# Changing a minibinder against a bacterial NifU domain

The target is a bacterial NIF system FeS cluster assembly NifU C-terminal domain-containing protein. Its binding site spans a helical surface and neighbouring strands, mixing hydrophobic side chains with charged ones. The binder is a 77-residue minibinder.

Target sequence: MEPYDLLEACKKAISEYVEPSLQMDGGRIEVAGLDGKILQVRLLGTCGSCPSAVRAVLFGIEEELRKHLPEIDFVEAIP

Starting binder: SSPLGKFLEQFSPDELIEPMAMYYHRGVMYLAKRDKKRARRIYEEFDDVVKEAIEENPEKAEELRELKKEAEEALNN

Folding the sequences together gives this model.
Amino acid sequence: MEPYDLLEACKKAISEYVEPSLQMDGGRIEVAGLDGKILQVRLLGTCGSCPSAVRAVLFGIEEELRKHLPEIDFVEAIP
Amino acid sequence: SSPLGKFLEQFSPDELIEPMAMYYHRGVMYLAKRDKKRARRIYEEFDDVVKEAIEENPEKAEELRELKKEAEEALNN
């Protein structure tokens, strides 16, 4: 039995539940890493250029991710 | 029409601003224990959202200023 890998679970959840919504708007999301229970992501494309839209998108990403992985404490956008 | 725009349309600005402030508050509180430089970067976003939240919901100003004070204390300890 393979050990549970939270980072891989996050990548799968992002790919399955988050990325399709962003790609339809020309946005992309990259999982950059996991620091404890803080998931680090990079927002690319059109959704990364407007600060107020980025804030709302990050909130929405965290809401969607935590439905599937409630142990995640925070989704951090990094440069 | 944008799917992201449709996702956000289900919320009024007032309905999003407070949850967004709580989101950034969590970020500062968690990161202050790990890396204060990252925490301060998130604090800048938190501060901007709190200012907007107070403008849109003046009745919550004291509550929001308390959250900001808590975040500032975490950054200074």

Every structure and binding outcome described here is computed rather than measured.

At the start, the binder's first helix lies against target M24, A56 and V57. Its second runs from target F59 to I38, and its third meets target D35, R55, F74 and E76. Each candidate is made from the best design so far and compared with it, and changes always refer to binder residues.

## L8F/Y23W

Q: Assume L8F/Y23W is introduced. Is binding predicted to drop?

A: Yes, it's predicted to drop. In the binder's first helix, L8 touches target A56, while F8 finds no steady partner. In its second, W23 keeps the tyrosine's contacts with target L58, F59, E62 and F74, but trades a hydrogen bond to the V75 backbone for one to E62. Either change could be responsible, and neither is kept.

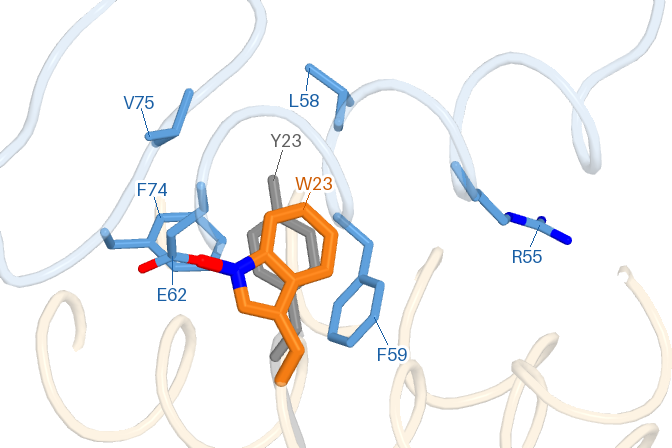
Y23W near target L58, F59, E62, F74 and V75, with the old side chain gray, the new one orange and target residues blue. These views use one predicted model apiece and draw its polar contacts as dashes; the text goes by what most predictions agree on, which may be fewer bonds.

## L31D

Q: How should L31D rank against the best design so far?

A: Far below it in predicted binding. Binder L31, in the second helix, rests against target I38 and E76. With aspartate there, the binder cannot be placed reliably. A likely reason is that it removes hydrophobic surface and brings a negative charge beside target E76.

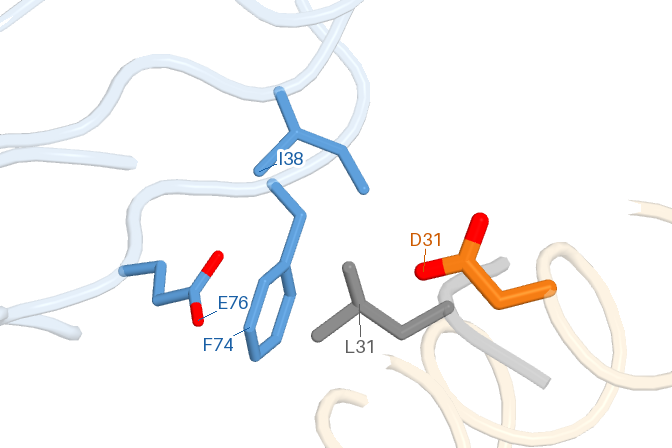
L31D with target I38, F74 and E76.

## L31Y

Q: Is L31Y a gain-of-affinity change?

A: No, predicted affinity falls sharply, and again no dependable binding arrangement emerges. Tyrosine offers plenty of hydrophobic surface, but its long, rigid ring may not fit where leucine meets target I38 and E76.

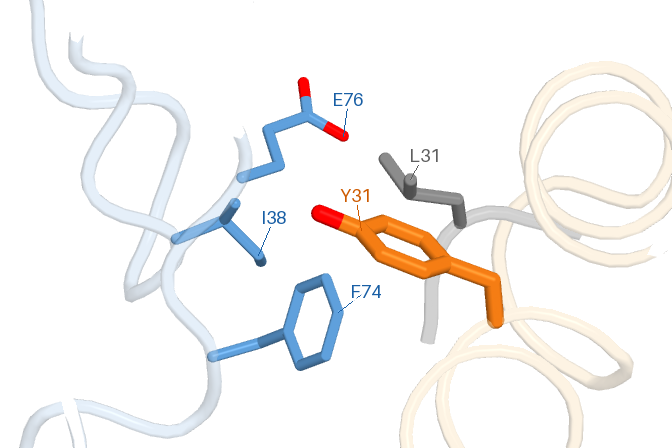
L31Y with target I38, F74 and E76.

## L8W

Q: Does binding get worse or better with L8W?

A: Most likely neither, according to the prediction. Tryptophan keeps the leucine's contact with target A56 and also reaches V57. There seems to be room for a large ring, but the added contact brings no clear benefit, so the binder keeps L8.

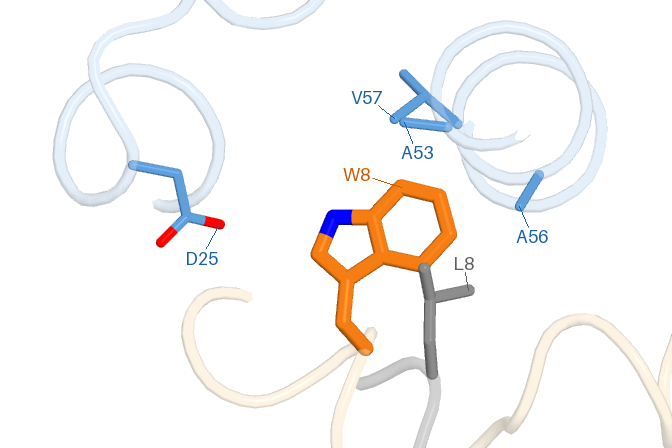
L8W with target D25, A53, A56 and V57.

## P19M/M22E

Q: Is P19M/M22E positive, negative or null for affinity?

A: Positive, the prediction says. Both positions lie in the binder's second helix. M19 touches target F59 as proline did, while position 22 has no steady target contact before or after. Elsewhere, binder S2 gains contact with target M24, binder L8 with target F59, and binder D48 packs against target R55.

Proline lacks the backbone NH that helices use for hydrogen bonding, so replacing it may steady the helix, though this candidate cannot separate the two changes. Both are carried forward.

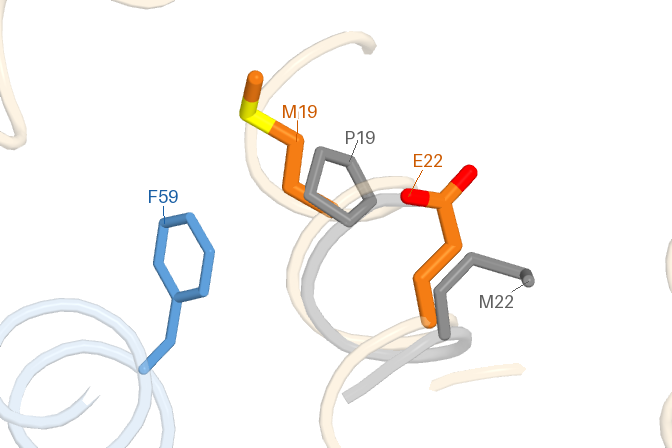
P19M/M22E with target F59.

## L16M

Q: What consequence does L16M have for binding?

A: Predicted binding becomes weaker. Binder L16, early in the second helix, leans on target F59, and methionine does not hold that contact. Binder L31 also loses touch with target F74. The branched, less flexible leucine may sit more steadily against the F59 ring, and it stays.

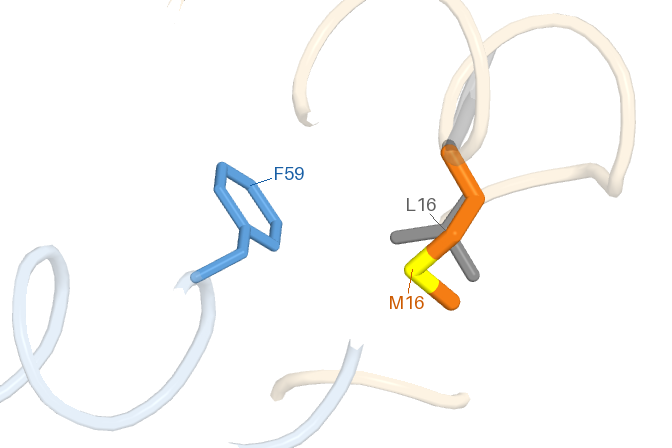
L16M with target F59.

## G27M

Q: Suppose G27M is introduced. Is binding predicted to drop?

A: Yes, and steeply. Binder G27, in the second helix, only grazes target F74, and with methionine the complex has no reliable structure. What looks like a gap to fill may be a close approach that leaves no room for a long side chain.

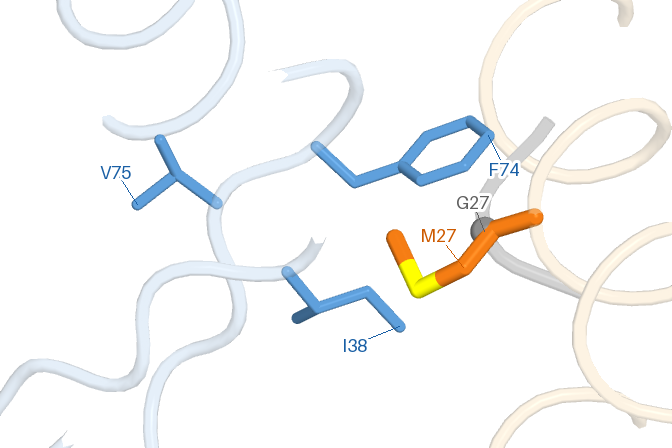
G27M with target I38, F74 and V75.

## E22M

Q: Where does E22M rank against the best design so far?

A: Above it in predicted binding. Neither residue makes steady contact with the target, and binder D48 loses its packing against target R55, so the contacts don't explain the gain.

Restoring M22 leaves P19M as the only difference from the start, which credits the earlier improvement to that change. This candidate becomes the best design so far.

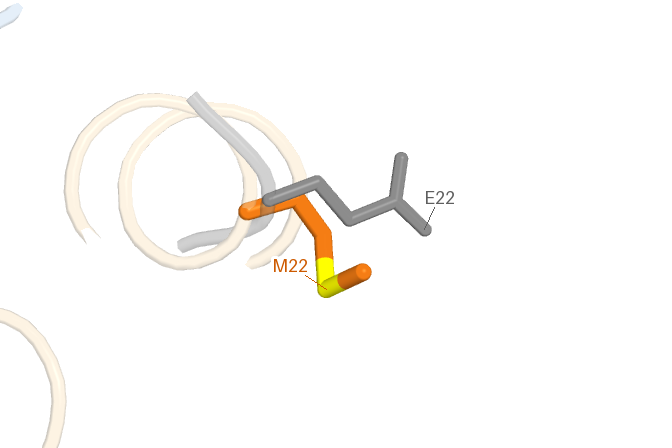
E22M, with no target residue close enough to be drawn.

## R34I

Q: Does R34I bring a gain in affinity?

A: No, predicted affinity is about unchanged. Binder R34, late in the second helix, touches target I38 and forms a salt bridge with D35. Isoleucine keeps only the I38 contact, suggesting that this salt bridge adds little overall. The change is not adopted.

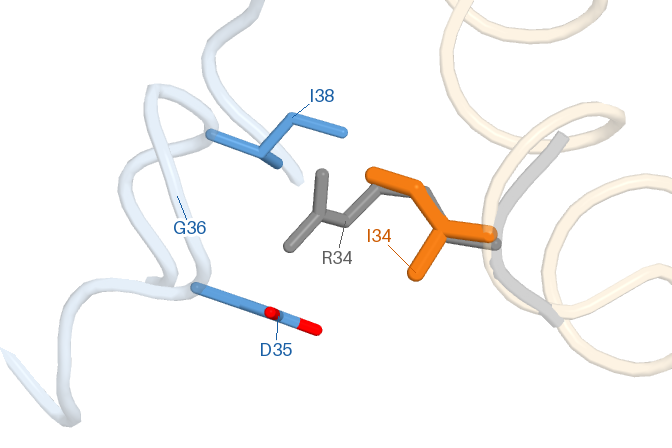
R34I with target D35, G36 and I38.

## G27M with M22 restored

Q: Does G27M make binding worse or better now that the binder has M22 again?

A: Much worse, by prediction. Glycine's glancing contact with target F74 again gives way to a complex that cannot be modelled with confidence. The apparent crowding arises whether binder position 22 holds glutamate or methionine.

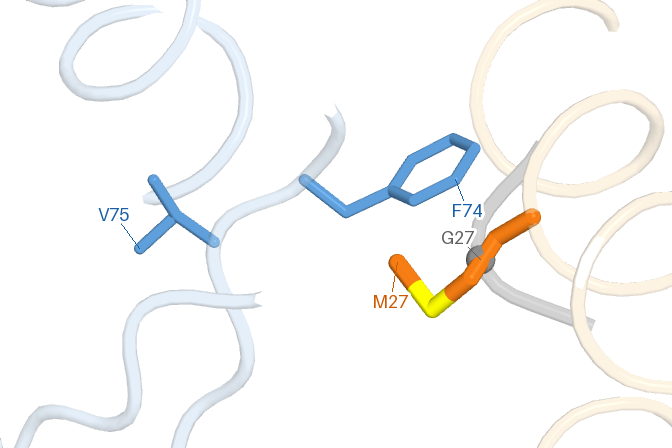
G27M with target F74 and V75.

## M20I

Q: Does M20I rate as positive, negative or null for affinity?

A: It is predicted to be positive. In the binder's second helix, M20 contacts target R55 and A56. Isoleucine keeps both and adds F59, while binder V49 comes against target R55. A compact, branched side chain plausibly fits this hydrophobic patch more snugly. M20I joins P19M in the best design so far.

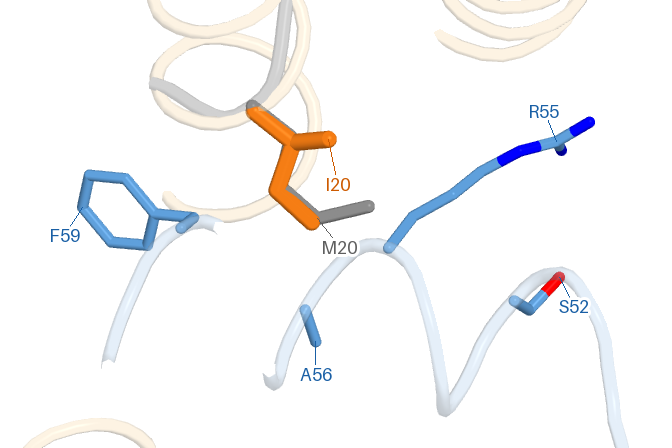
M20I with target S52, R55, A56 and F59.

## L31F

Q: What does L31F do to binding?

A: Predicted binding becomes far weaker. Binder L31 now contacts target I38, F74 and E76, and phenylalanine retains only I38. Although some new contacts form nearby, binder Y23 loses target F59, and binder R41 loses its hydrogen bond to the target A77 backbone. Since phenylalanine is hydrophobic too, shape appears to matter here.

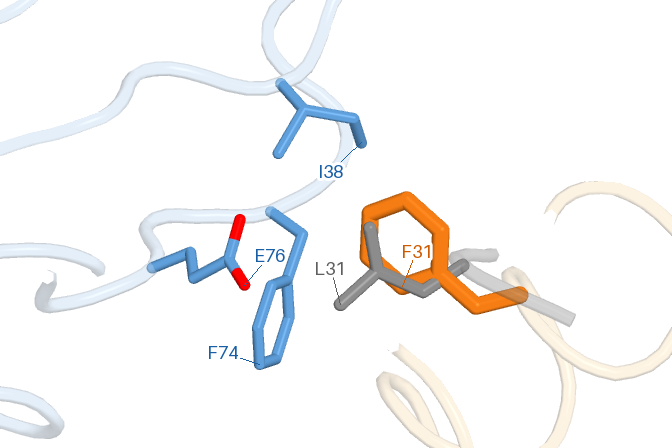
L31F with target I38, F74 and E76.

## F11L/R38E

Q: Assume F11L/R38E is introduced. Is binding expected to drop?

A: Yes, a large drop is predicted, and the binder's placement becomes uncertain. Binder F11, in a loop, only brushes target F59, whereas binder R38, in the third helix, forms salt bridges with target D35 and E76. Glutamate would probably repel both acids, but the effect of F11L cannot be separated out.

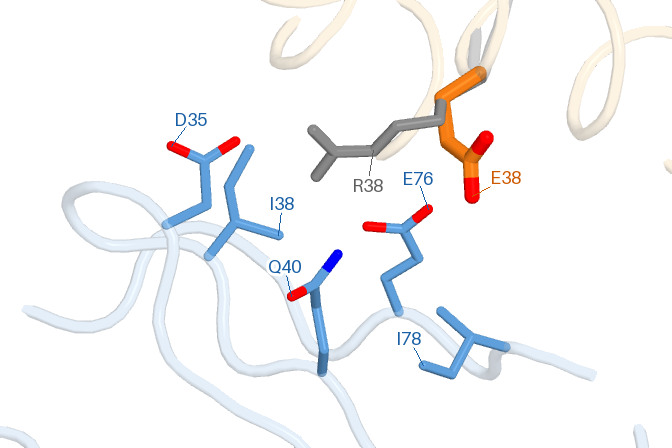
R38E, with the variant laid onto the earlier design's pose, near target D35, I38 and E76.

## I42K

Q: How should I42K rank against the best design so far?

A: Far below it in modelled binding. Binder I42, in the third helix, sits against target F74. Lysine keeps that contact and adds a salt bridge to target E76, but binder L31 loses both F74 and E76. The new charge may disturb a hydrophobic cluster that is worth more than the salt bridge.

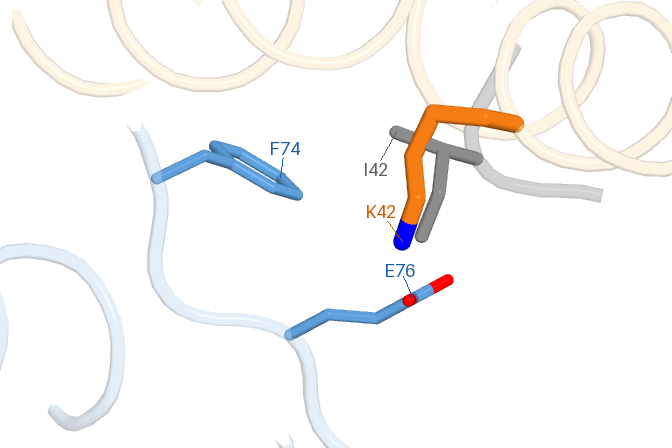
I42K with target F74 and E76.

## R38A

Q: Is R38A a gain-of-affinity change?

A: No, it greatly reduces predicted affinity. The salt bridges to target D35 and E76 vanish, and alanine only skims target I38. Contacts shift elsewhere too, with binder L31 leaving target F74 and E76, and binder L8 leaving target F59. This single change suggests that the arginine anchors the binder on the strands.

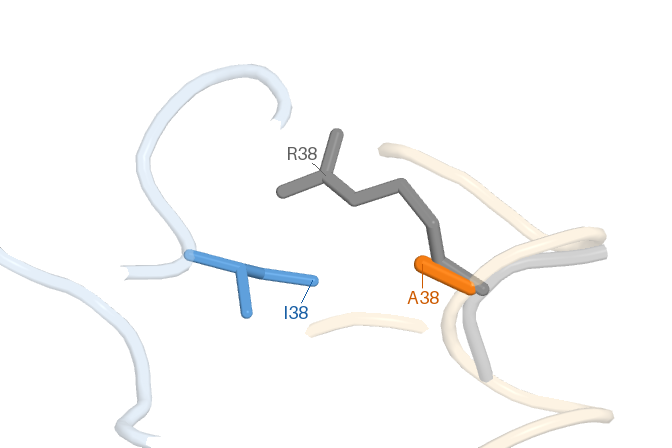
R38A near target I38, with the old binder laid onto the new pose.

## R41A

Q: Is binding worse or better with R41A?

A: Most likely neither, as computed. Binder R41, in the third helix, forms a salt bridge with target E76 and a hydrogen bond to the A77 backbone. Alanine loses both at no clear cost, perhaps because binder R38 still pairs with target E76. The best design so far keeps R41.

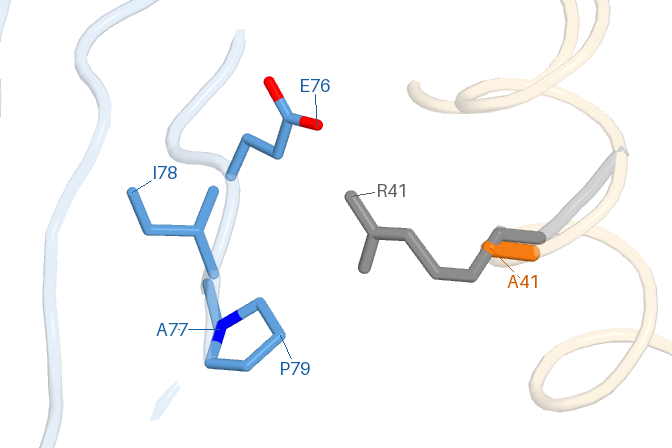
R41A with target E76, A77, I78 and P79.

## S2Y

Q: Is S2Y positive, negative or null for affinity?

A: Negative, in the prediction. Binder S2, in the loop before the first helix, nestles against target S21 and M24. Tyrosine makes only faint contact with S21, and binder P3 loses its own contact there. The bulky ring may lift this end of the binder away, and serine stays.

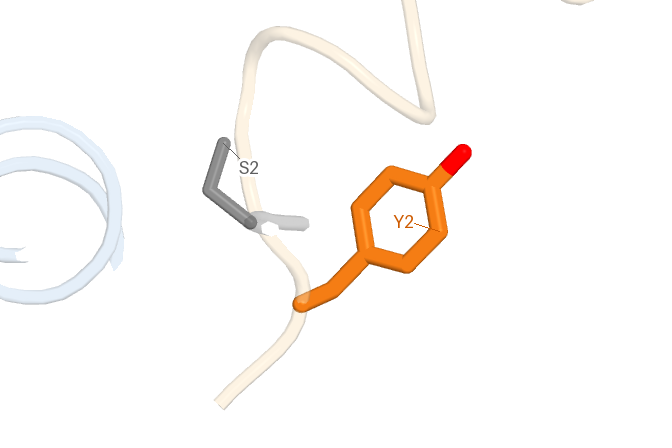
S2Y, with the old binder laid onto the new pose and no target residue close enough to be drawn.

## L8Y

Q: What consequence does L8Y have for binding?

A: Binding is predicted to become much weaker. Binder L8 contacts target A56 and F59. Tyrosine keeps A56, hydrogen bonds to its backbone and reaches G60, but gives up F59. Size alone is an unlikely cause, since tryptophan was tolerated in the starting design. The polar hydroxyl may instead draw the ring away from a hydrophobic contact that the starting design lacked.

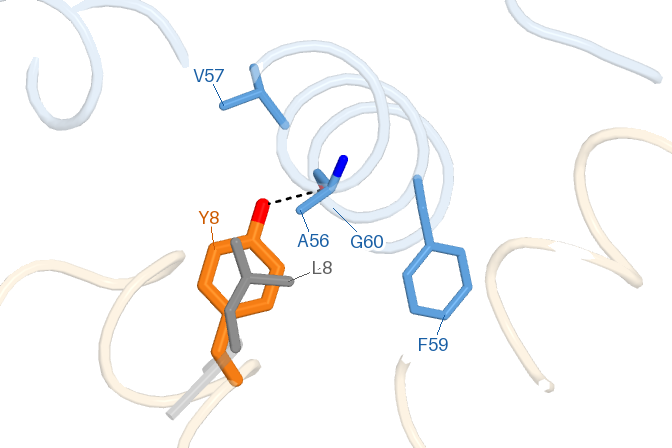
L8Y with target A56, V57, F59 and G60.

## F11S/L31F

Q: Suppose F11S/L31F is introduced. Is binding predicted to drop?

A: Yes, it's predicted to drop a long way. Beforehand, binder F11 lightly touches target F59, and binder L31 meets target I38, F74 and E76. Afterwards, no trustworthy arrangement is found. L31F is very costly alone and could account for the loss, leaving the effect of F11S unknown.

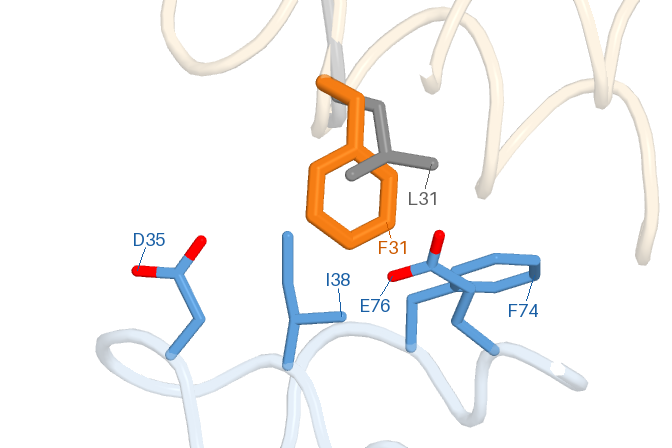
L31F, with the variant laid onto the earlier design's pose, near target D35, I38, F74 and E76.

## The P19M/M20I design

The best design overall carries P19M/M20I. Its predicted binding is far better than that of the starting binder, and its interface is modelled with confidence.

Final binder: SSPLGKFLEQFSPDELIEMIAMYYHRGVMYLAKRDKKRARRIYEEFDDVVKEAIEENPEKAEELRELKKEAEEALNN

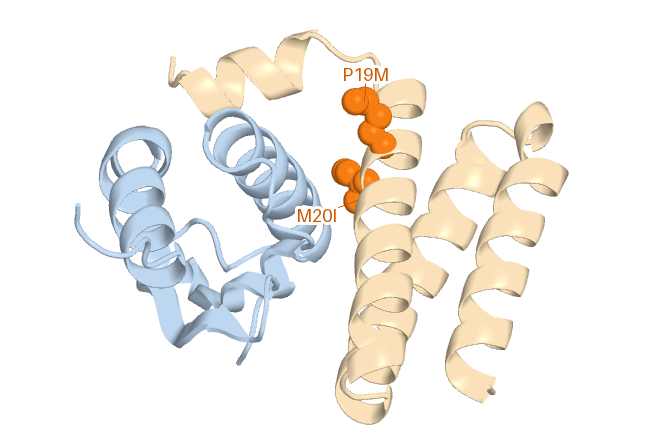
The whole final complex, with the target pale blue, the binder pale orange and the side chains changed by P19M/M20I as orange spheres.

## What this target wants from a binder

On the target's helical surface, the predictions favor hydrophobic side chains around A56 and F59: leucine at binder positions 8 and 16, methionine rather than proline at 19, and isoleucine at 20. Binder Y23 links this patch to target F74 and the V75 backbone, though it was never changed alone. Methionine is preferred to glutamate at binder position 22, for reasons the contacts don't reveal.

On the strands, the predictions favor a close fit around target I38 and F74, supplied by binder G27, L31 and I42. They also favor arginine at binder position 38, paired with target D35 and E76. Salt bridges are not equally valuable, since binder R34 and R41 can each be replaced with little predicted effect.

The binder changes to avoid, by these predictions, are a long side chain at 27, an acid or aromatic ring at 31, lysine at 42, tyrosine at 2 or 8, methionine at 16, and loss of the arginine at 38. Preserving the hydrophobic fit is favored over gaining a hydrogen bond or salt bridge at its expense.